Mutating a Minibinder Against Carboxymuconolactone Decarboxylase

The target is a bacterial carboxymuconolactone decarboxylase.

Target sequence: MNANDILDMMRKGMGQVPAAIEKSVPVDPALIQEHVRSKAFAMPTDNPALDEDTRTLIYLAAALAGTSPACVKAMANKIAQQGIAANKVIETVHIVRLAMATKVIGDAEPVFDALARKAN

Starting binder sequence: SYTYDDLSPEAQRVLDDAQLAWFFIGYDLDPDENPSEEEIEELAEFIREVIEEELGPSPEYDEVIDGMIEAIRNN

Predicted structure:
């Protein structure tokens, strides 16, 4: 499927094309083609290793870490539709929070350096 | 009529992000078939919910979404 076929599919399915995609095709048509191919690679329908609930929770974690409100909302809808247990969803949120908080500590090293210089 | 191009840059970004999320983690789109009325309504409600959660409700957002629905139906 070439990039123009993908644009036509987006127009047909959604009434318009997201601006970033429409702008990317003239200068780099391979980008959206690879992204569509990569979706099929990441989300195999033939003999997937991950069950649907696990896939949804992983995508939720990535959406939370990447600060994507649209993807978080999409995952909230999938969670409700799939009937994923609340305790699994809550634990996923806790794990993401821990991962992001750990990054903050590491990123703060220059701040701790500055405070250490002031203390001495 | 109030269209996508009339939206603020912030609202355009929110709408674009909603469309990207829908396309890549929403429904399987068939290039040879138009979406069903149920699929159109689900898309519209999803986009409306995302925009309203981020920016609050506005009749202007409803008008843009209605234009998108009309474009799908006229395909």
């Amino acid at each position: 499927m070439n990039a123009n076929d993908i644009l036509d599919m987006m127009r047909k399915g959604m009434g318009q094309v997201p601006a970033a995609i429409e702008k990317s095709v003239p200068v780099d048509p391979a980008l959206i083609q690879e992204h569509v191919r990569s979706k099929a690679f990441a989300m195999p329908t033939d003999n997937p290793a991950l069950d649907e609930d696990t896939r949804t929770l992983i995508y939720l974690a990535a959406a939370l870490a990447g600060t994507s409100p649209a993807c978080v909302k999409a995952m909230a809808n999938k969670i409700a539709q799939q009937g994923i247990a609340a305790n699994k969803v809550i634990e996923t949120v806790h794990i993401v929070r821990l991962a992001m908080a750990t990054k903050v500590i590491g990123d703060a090293e220059p701040v701790f350096d500055a405070l250490a210089r002031k203390a001495n | 009529s109030y269209t996508y191009d009339d939206l603020s840059p912030e609202a355009q970004r929110v709408l674009d992000d909603a469309q990207l999320a829908w396309f890549f983690i929403g429904y399987d789109l068939d290039p040879d078939e138009n979406p069903s009325e149920e699929e159109i309504e689900e898309l519209a409600e999803f986009i409306r919910e995302v925009i309203e959660e981020e920016l609050g409700p506005s009749p202007e957002y409803d008008e843009v979404i209605d234009g998108m629905i009309e474009a799908i139906r006229n395909n």

All structures and binding effects here are computed predictions, and none has been measured.

Problem: Would you expect the binder mutations p.Asp16Trp, p.Asn34Trp and p.Asn75Asp to loosen its hold on the target?

Solution: Yes, the predicted hold loosens greatly, and no reliable bound arrangement emerges. In the parent sequence, meaning the best design so far, Asp16 of the binder's first helix touches target Pro18 and hydrogen-bonds to the backbone of target Ala19. Bulky tryptophan may not fit there, though any of the mutations could be responsible. The candidate is dropped.

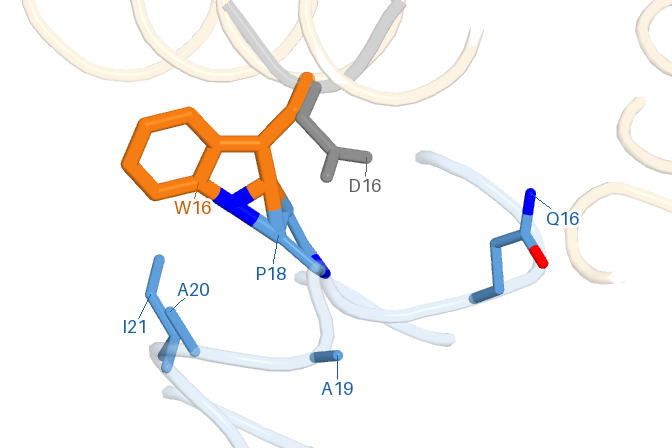
Binder p.Asp16Trp near target Pro18 and Ala19, with the old side chain gray, the new one orange and target residues blue. Here and below, any dashes link polar atoms that lie close in one sampled model; only those that persist from model to model count as bonds in the text.

Problem: How would p.Asn34Asp change the binder's engagement with the target?

Solution: Modelled engagement stays about the same. Binder loop residue Asn34 only grazes target Lys12, whereas aspartate forms a salt bridge with it. Binder Pro35 loses contact with target Gly13, perhaps offsetting the gain. The parent sequence stays.

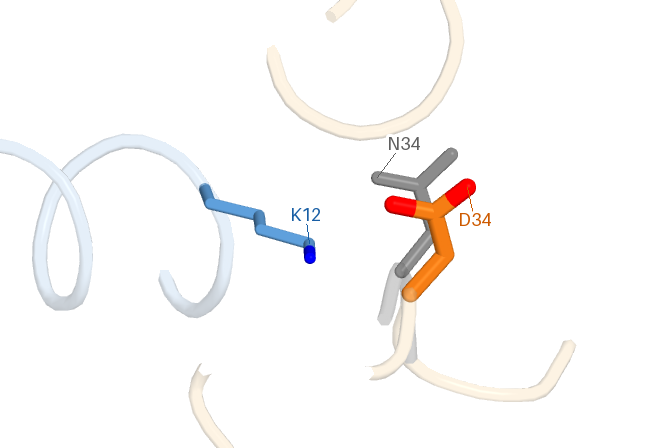
Binder p.Asn34Asp beside target Lys12.

Problem: Should I expect p.Asp16Tyr, p.Glu33Arg and p.Phe46His to boost binding?

Solution: No, expect a steep decline, with no dependable complex predicted. The binder again gives up Asp16, while arginine brings positive charge near target Lys12, and a more polar ring replaces the phenylalanine lying against target Lys73 and Ala74. Each could hurt, and none is kept.

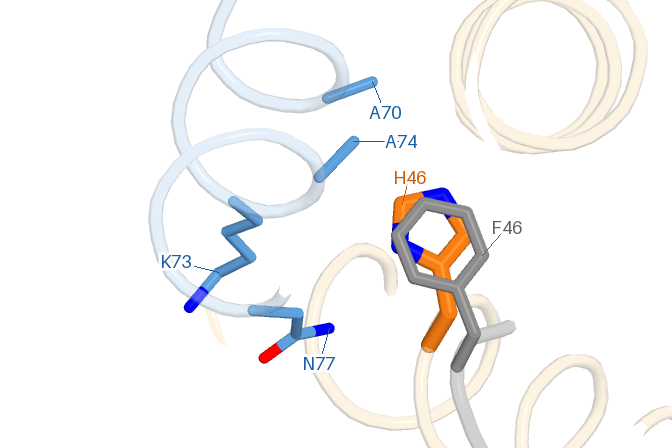
Binder p.Phe46His with target Ala70, Lys73, Ala74 and Asn77.

Problem: What would you expect p.Glu49Asp to do to the strength of binding, if anything?

Solution: Probably next to nothing, according to the prediction. In the binder's second helix, the shorter acid still touches target Lys73 but loses its salt bridge, suggesting that this charge pair contributes little. The parent sequence is retained.

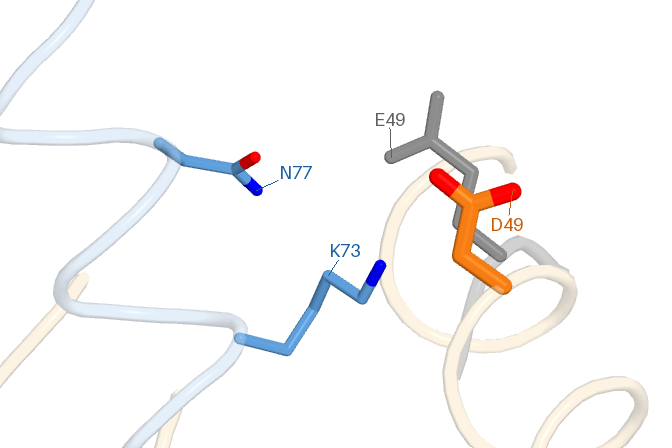
Binder p.Glu49Asp near target Lys73 and Asn77.

Problem: What do p.Asp32Thr, p.Phe46Thr and p.Glu49Lys do to affinity for the target?

Solution: They sharply reduce predicted affinity, and the candidate cannot be placed with confidence. Threonine removes the binder's ring from target Lys73 and Ala74, and lysine puts a like charge beside that same Lys73. Lost packing and repulsion are plausible causes, but cannot be separated from the loop mutation near target Lys12. All are discarded.

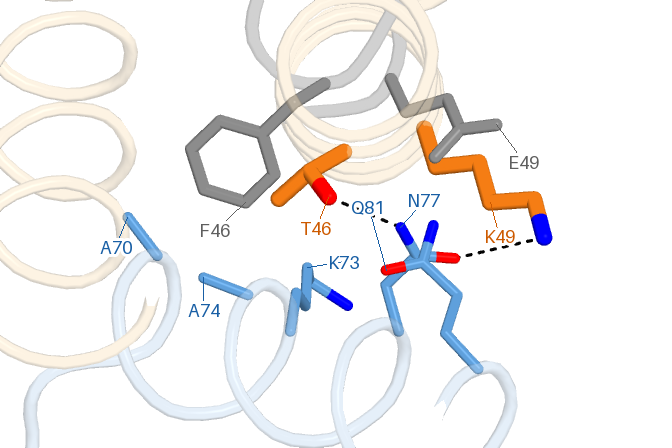
Binder p.Phe46Thr and p.Glu49Lys with target Lys73, Ala74 and Asn77.

Problem: Would you expect p.Gly26Met, p.Leu29Met and p.Glu53Asp to loosen the binder's hold?

Solution: No, they tighten the predicted hold. Binder Gly26 has no lasting contact, but methionine reaches from the first helix to target Ala74 and Asn77. Binder Met29 settles against target Met9 and Gly13, where leucine only brushes the latter. Binder Asp53 takes over the salt bridge to target Lys73 from binder Glu49. The flexible, nonpolar methionines plausibly help by covering more surface, although no mutation is tested alone. This candidate becomes the parent sequence.

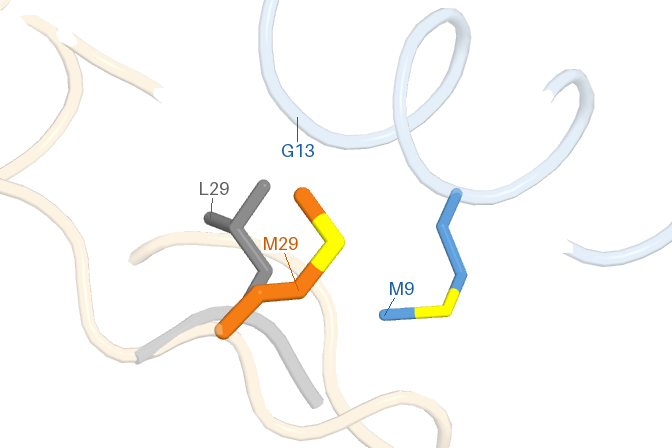
Binder p.Leu29Met beside target Met9 and Gly13.

Problem: How would p.Phe46Trp change the binder's engagement with the target?

Solution: It leaves computed engagement essentially unchanged. Either ring rests on target Lys73 and Ala74, so the extra bulk appears tolerated. Elsewhere, binder Asp28 gains a salt bridge to target Lys39, while other contacts, including binder Met26 with target Asn77, disappear. The parent sequence keeps phenylalanine.

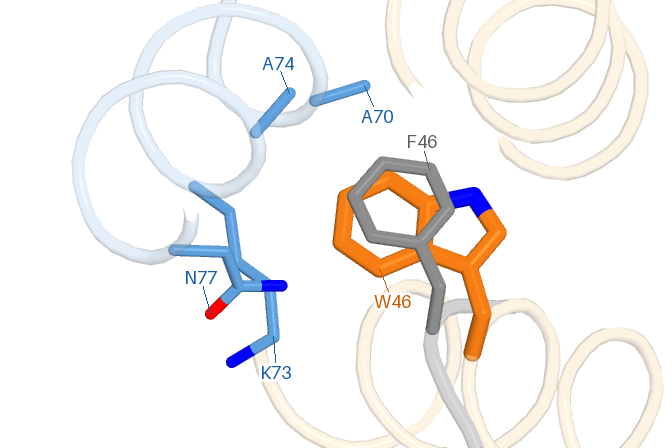
Binder p.Phe46Trp among target Ala70, Lys73, Ala74 and Asn77.

Problem: Should I expect p.Ile25Leu, p.Met26Phe and p.Asn34Lys to boost binding?

Solution: No, expect a decline. Binder Leu25 keeps target Tyr59 and Met75, loses Cys71, and hydrogen-bonds through its backbone to target Lys78, which binder Phe26 also reaches. Binder Lys34 no longer brushes target Lys12, and binder Gln19 loses its bond to the backbone of target Gln16. The losses may outweigh the gains, but the responsible mutation is unclear. The candidate is set aside.

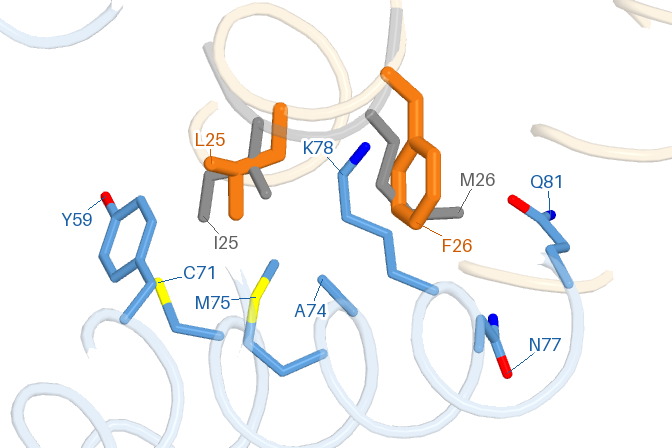
Binder p.Ile25Leu and p.Met26Phe with target Tyr59, Cys71, Met75 and Lys78.

Problem: What would you expect p.Phe24Thr, p.Met29Tyr and p.Pro31Trp to do to binding strength, if anything?

Solution: Probably little, as predicted binding is about level. Binder position 24 trades packing against target Met10, Ile32, His35 and Val36 for a hydrogen bond to His35. Binder Tyr29 bonds to the backbone of target Gly13, Trp31 stays on target Met9, and Phe23 newly reaches target Val36. These contacts may compensate for the missing ring. The parent sequence stands.

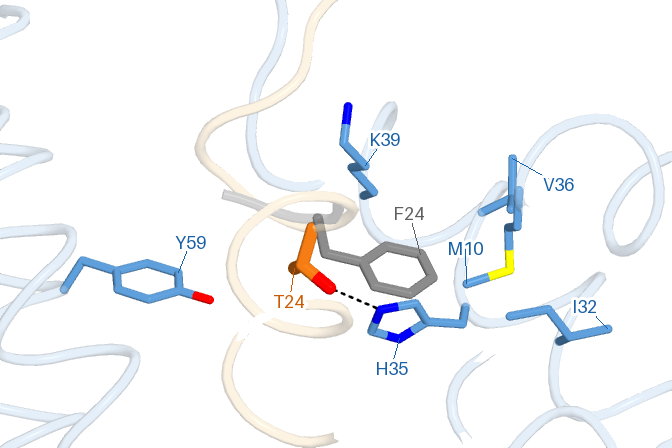
Binder p.Phe24Thr with target Met10, Ile32, His35 and Val36.

Problem: What do p.Ala18Gly, p.Phe46Trp and p.Asn75Leu do to affinity?

Solution: They greatly reduce computed affinity, leaving no trustworthy bound structure. Since p.Phe46Trp alone is neutral, suspicion falls on the others or on the combination. Glycine may destabilize the binder's first helix near target Ala70, and leucine replaces a polar terminal residue that touches target Lys12. Nothing carries forward.

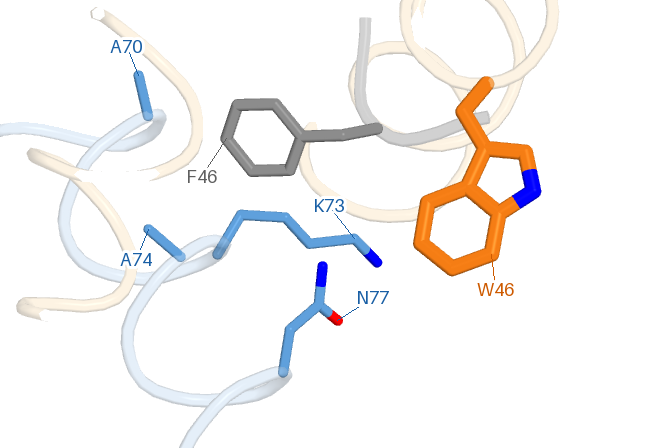
Binder p.Phe46Trp, overlaid on the parent's pose, near target Lys73 and Ala74.

Problem: Would you expect p.Gln19Met to loosen the binder's hold?

Solution: No, the modelled hold tightens. From the binder's first helix, both side chains lie against target Met14, Gln16 and Pro18, but methionine gives up the hydrogen bonds to Gln16. Binder Tyr4 also gains a bond to the backbone of target Ala19. A site flanked by methionine and proline seems to reward nonpolar packing over hydrogen bonds, which must repay the cost of shedding water. This candidate is the new parent sequence.

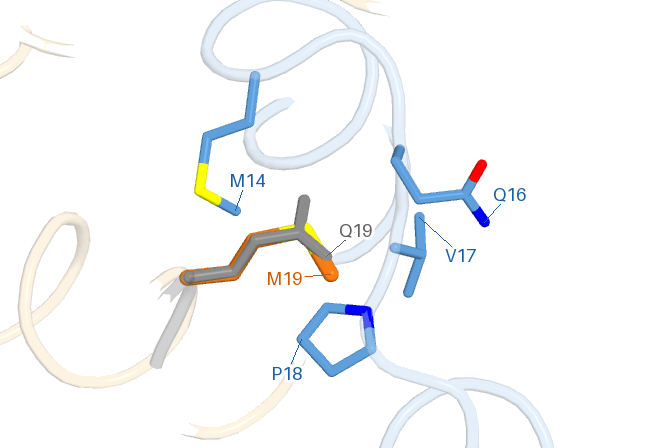
Binder p.Gln19Met beside target Met14, Gln16 and Pro18.

Problem: How would p.Ala21Pro, p.Phe23Met and p.Glu49Asp change engagement with the target?

Solution: They weaken predicted engagement severely. Binder Met23 loses phenylalanine's contact with target Met9, yet Pro21 adds target Cys71 and Asp49 forms a salt bridge with target Lys73. The contacts hardly explain so large a fall. Proline, which lacks a backbone amide hydrogen, may disrupt the first helix. The candidate is dropped.

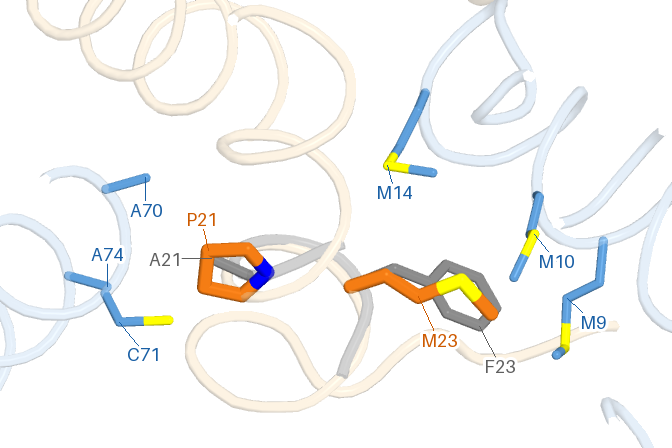
Binder p.Phe23Met and p.Ala21Pro with target Met9, Met10, Met14, Ala70 and Cys71.

Problem: Should I expect p.Asp16Lys, p.Met19Arg and p.Asp28His to boost binding?

Solution: No, expect a large decline, with no convincing placement on the target. Binder positions 16 and 19 both adjoin target Pro18, where long, positive side chains probably fit poorly. Binder Asp28 has no persistent target contact, though its replacement could still matter. The parent sequence stays.

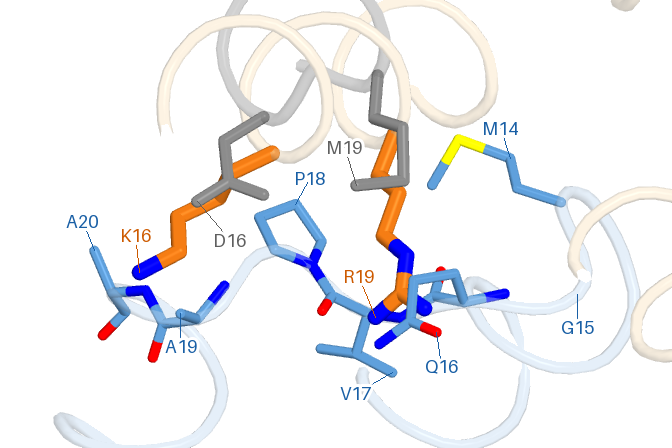
Binder p.Met19Arg and p.Asp16Lys, overlaid on the parent's pose, near target Met14, Gln16, Pro18 and Ala19.

Problem: What would you expect p.Asp16Met to do to binding strength, if anything?

Solution: Probably weaken it greatly, as predicted binding collapses and no reliable complex remains. This candidate isolates binder Asp16. Methionine could offer packing against target Pro18, but is a poor substitute for a carboxylate bonding to the backbone of target Ala19. That bond therefore looks like an anchor, and aspartate is kept.

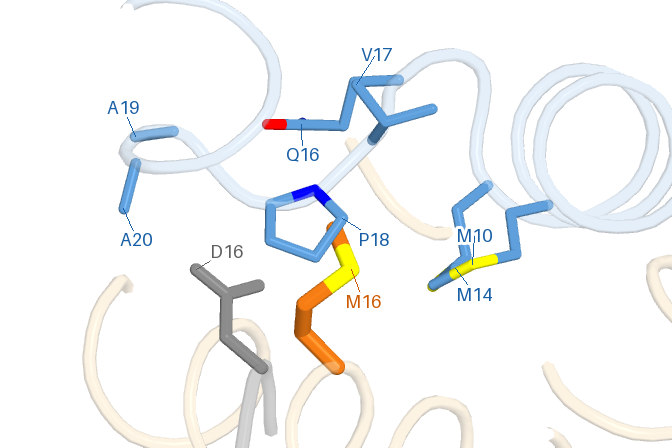
Binder p.Asp16Met near target Pro18, Ala19 and Ala20.

Problem: What do p.Ile25Leu, p.Tyr27Ala and p.Leu43Phe do to affinity?

Solution: They raise predicted affinity. Binder Leu25 retains isoleucine's contacts with target Tyr59, Cys71 and Met75, and Ala27 sheds a ring that only skims target Lys39. In the binder's second helix, Phe43 meets target Met14 as leucine does, perhaps more snugly. Binder Phe24 gains packing against target Lys39, and the backbone of binder Glu33 bonds to target Lys12. The credit belongs to the set, especially as p.Ile25Leu also appears in an earlier, weaker candidate. All three enter the parent sequence.

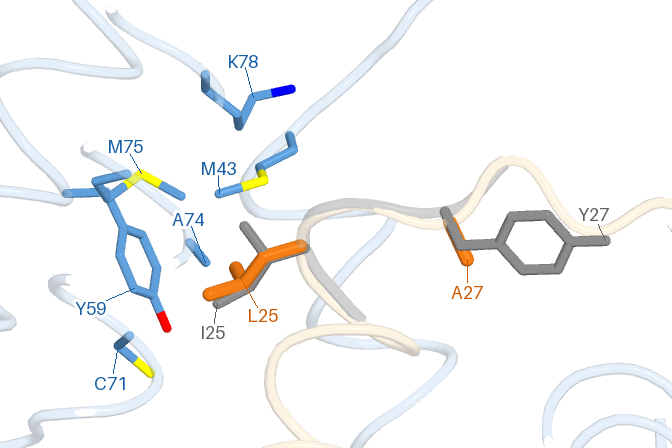
Binder p.Ile25Leu and p.Tyr27Ala with target Tyr59, Cys71 and Met75.

Problem: Would you expect p.Ile72Asn to loosen the binder's hold?

Solution: Yes, the computed hold loosens greatly. Ile72, in the binder's third helix, covers target Gly13 and Met14. Asparagine exchanges this packing for a hydrogen bond to the Gly13 backbone, and binder Ala71 loses touch with target Gly15. Nonpolar cover apparently matters more here than the new bond, and the parent sequence keeps isoleucine.

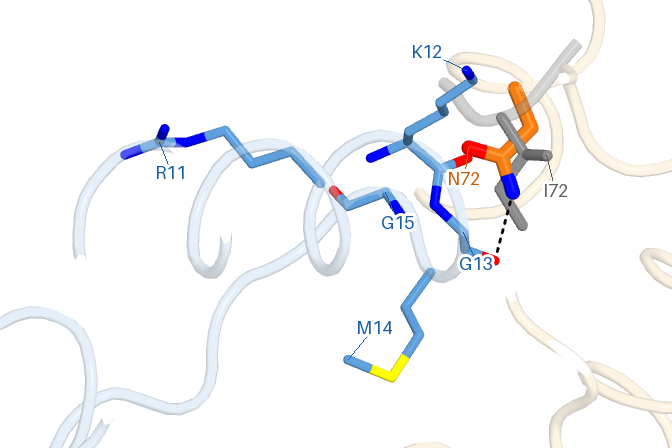
Binder p.Ile72Asn beside target Gly13, Met14 and Gly15.

Problem: How would p.Tyr4Trp, p.Phe23Trp and p.Phe24Met change engagement with the target?

Solution: They weaken modelled engagement. Binder Trp4 keeps target Gln16 but loses tyrosine's packing and hydrogen bond with target Ala19. Binder Trp23 exchanges target Met9 for Ile6 and Val36, while binder Met24 no longer reaches target Met10, Ile32 or Val36. An earlier candidate tolerates losing the ring at position 24, so that alone may not explain the decline. None is adopted.

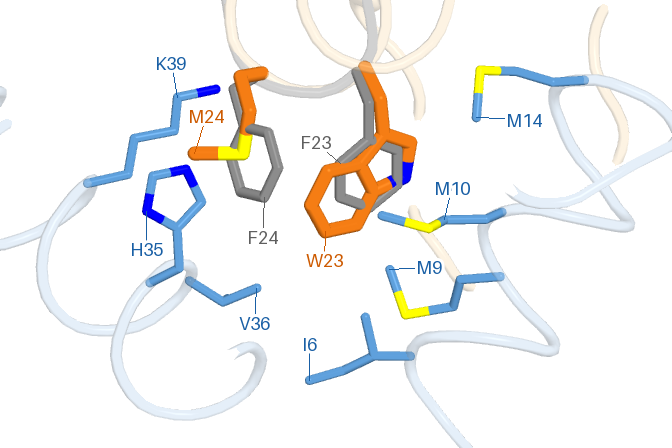
Binder p.Phe23Trp and p.Phe24Met with target Ile6, Met10, His35 and Val36.

Problem: Should I expect p.Tyr4Asn, p.Met29Gln and p.Met68Val to boost binding?

Solution: No, expect a decline. Binder Asn4 hydrogen-bonds to target Gln16 but loses target Ala19. Binder Gln29 keeps target Met9 but not Gly13, and binder Val68 scarcely reaches target Gln16, against which methionine rests. Smaller or more polar side chains probably thin the packing at several places. The parent sequence is unchanged.

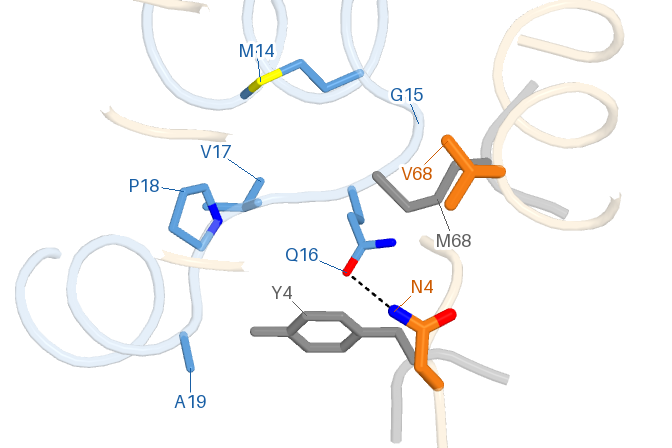
Binder p.Tyr4Asn and p.Met68Val near target Met14, Gln16 and Ala19.

The best design overall carries p.Gln19Met, p.Ile25Leu, p.Gly26Met, p.Tyr27Ala, p.Leu29Met, p.Leu43Phe and p.Glu53Asp. It is predicted to bind far better than the starting binder, with a confidently modelled interface.

Final binder sequence: SYTYDDLSPEAQRVLDDAMLAWFFLMADMDPDENPSEEEIEEFAEFIREVIEDELGPSPEYDEVIDGMIEAIRNN

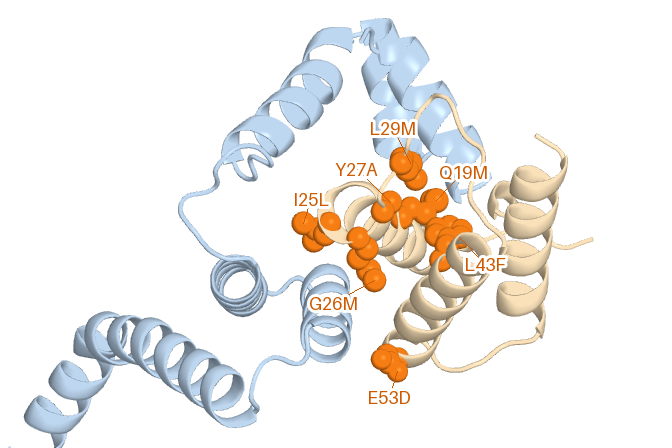
The whole final complex, with the target pale blue, the binder pale orange and side chains that differ from the start as orange spheres.

The predictions favor a binder that covers target Met9, Met10, Met14 and the adjoining loop with nonpolar side chains. Binder Met19 and Ile72 have the clearest support, and Leu20, Trp22, Phe23, Met29 and Phe43 complete that surface. Binder Phe24 extends it toward target Ile32 and Val36, though it appears replaceable in some combinations. Around target Tyr59 and the helix spanning Ala70 to Asn77, the favored binder offers an aliphatic residue at 25, methionine at 26 and a large aromatic ring at 46.

Among polar contacts, the predictions favor keeping binder Asp16, and more tentatively Tyr4, bonded to the backbone of target Ala19. Individual salt bridges to target Lys12 or Lys73 seem to add little. The results argue against replacing binder Asp16 or trading nonpolar packing near target Met14 for hydrogen bonds. Less certainly, because the mutations come in groups, they also discourage introducing proline or glycine within the first helix and placing positive charge beside target Pro18 or Lys73.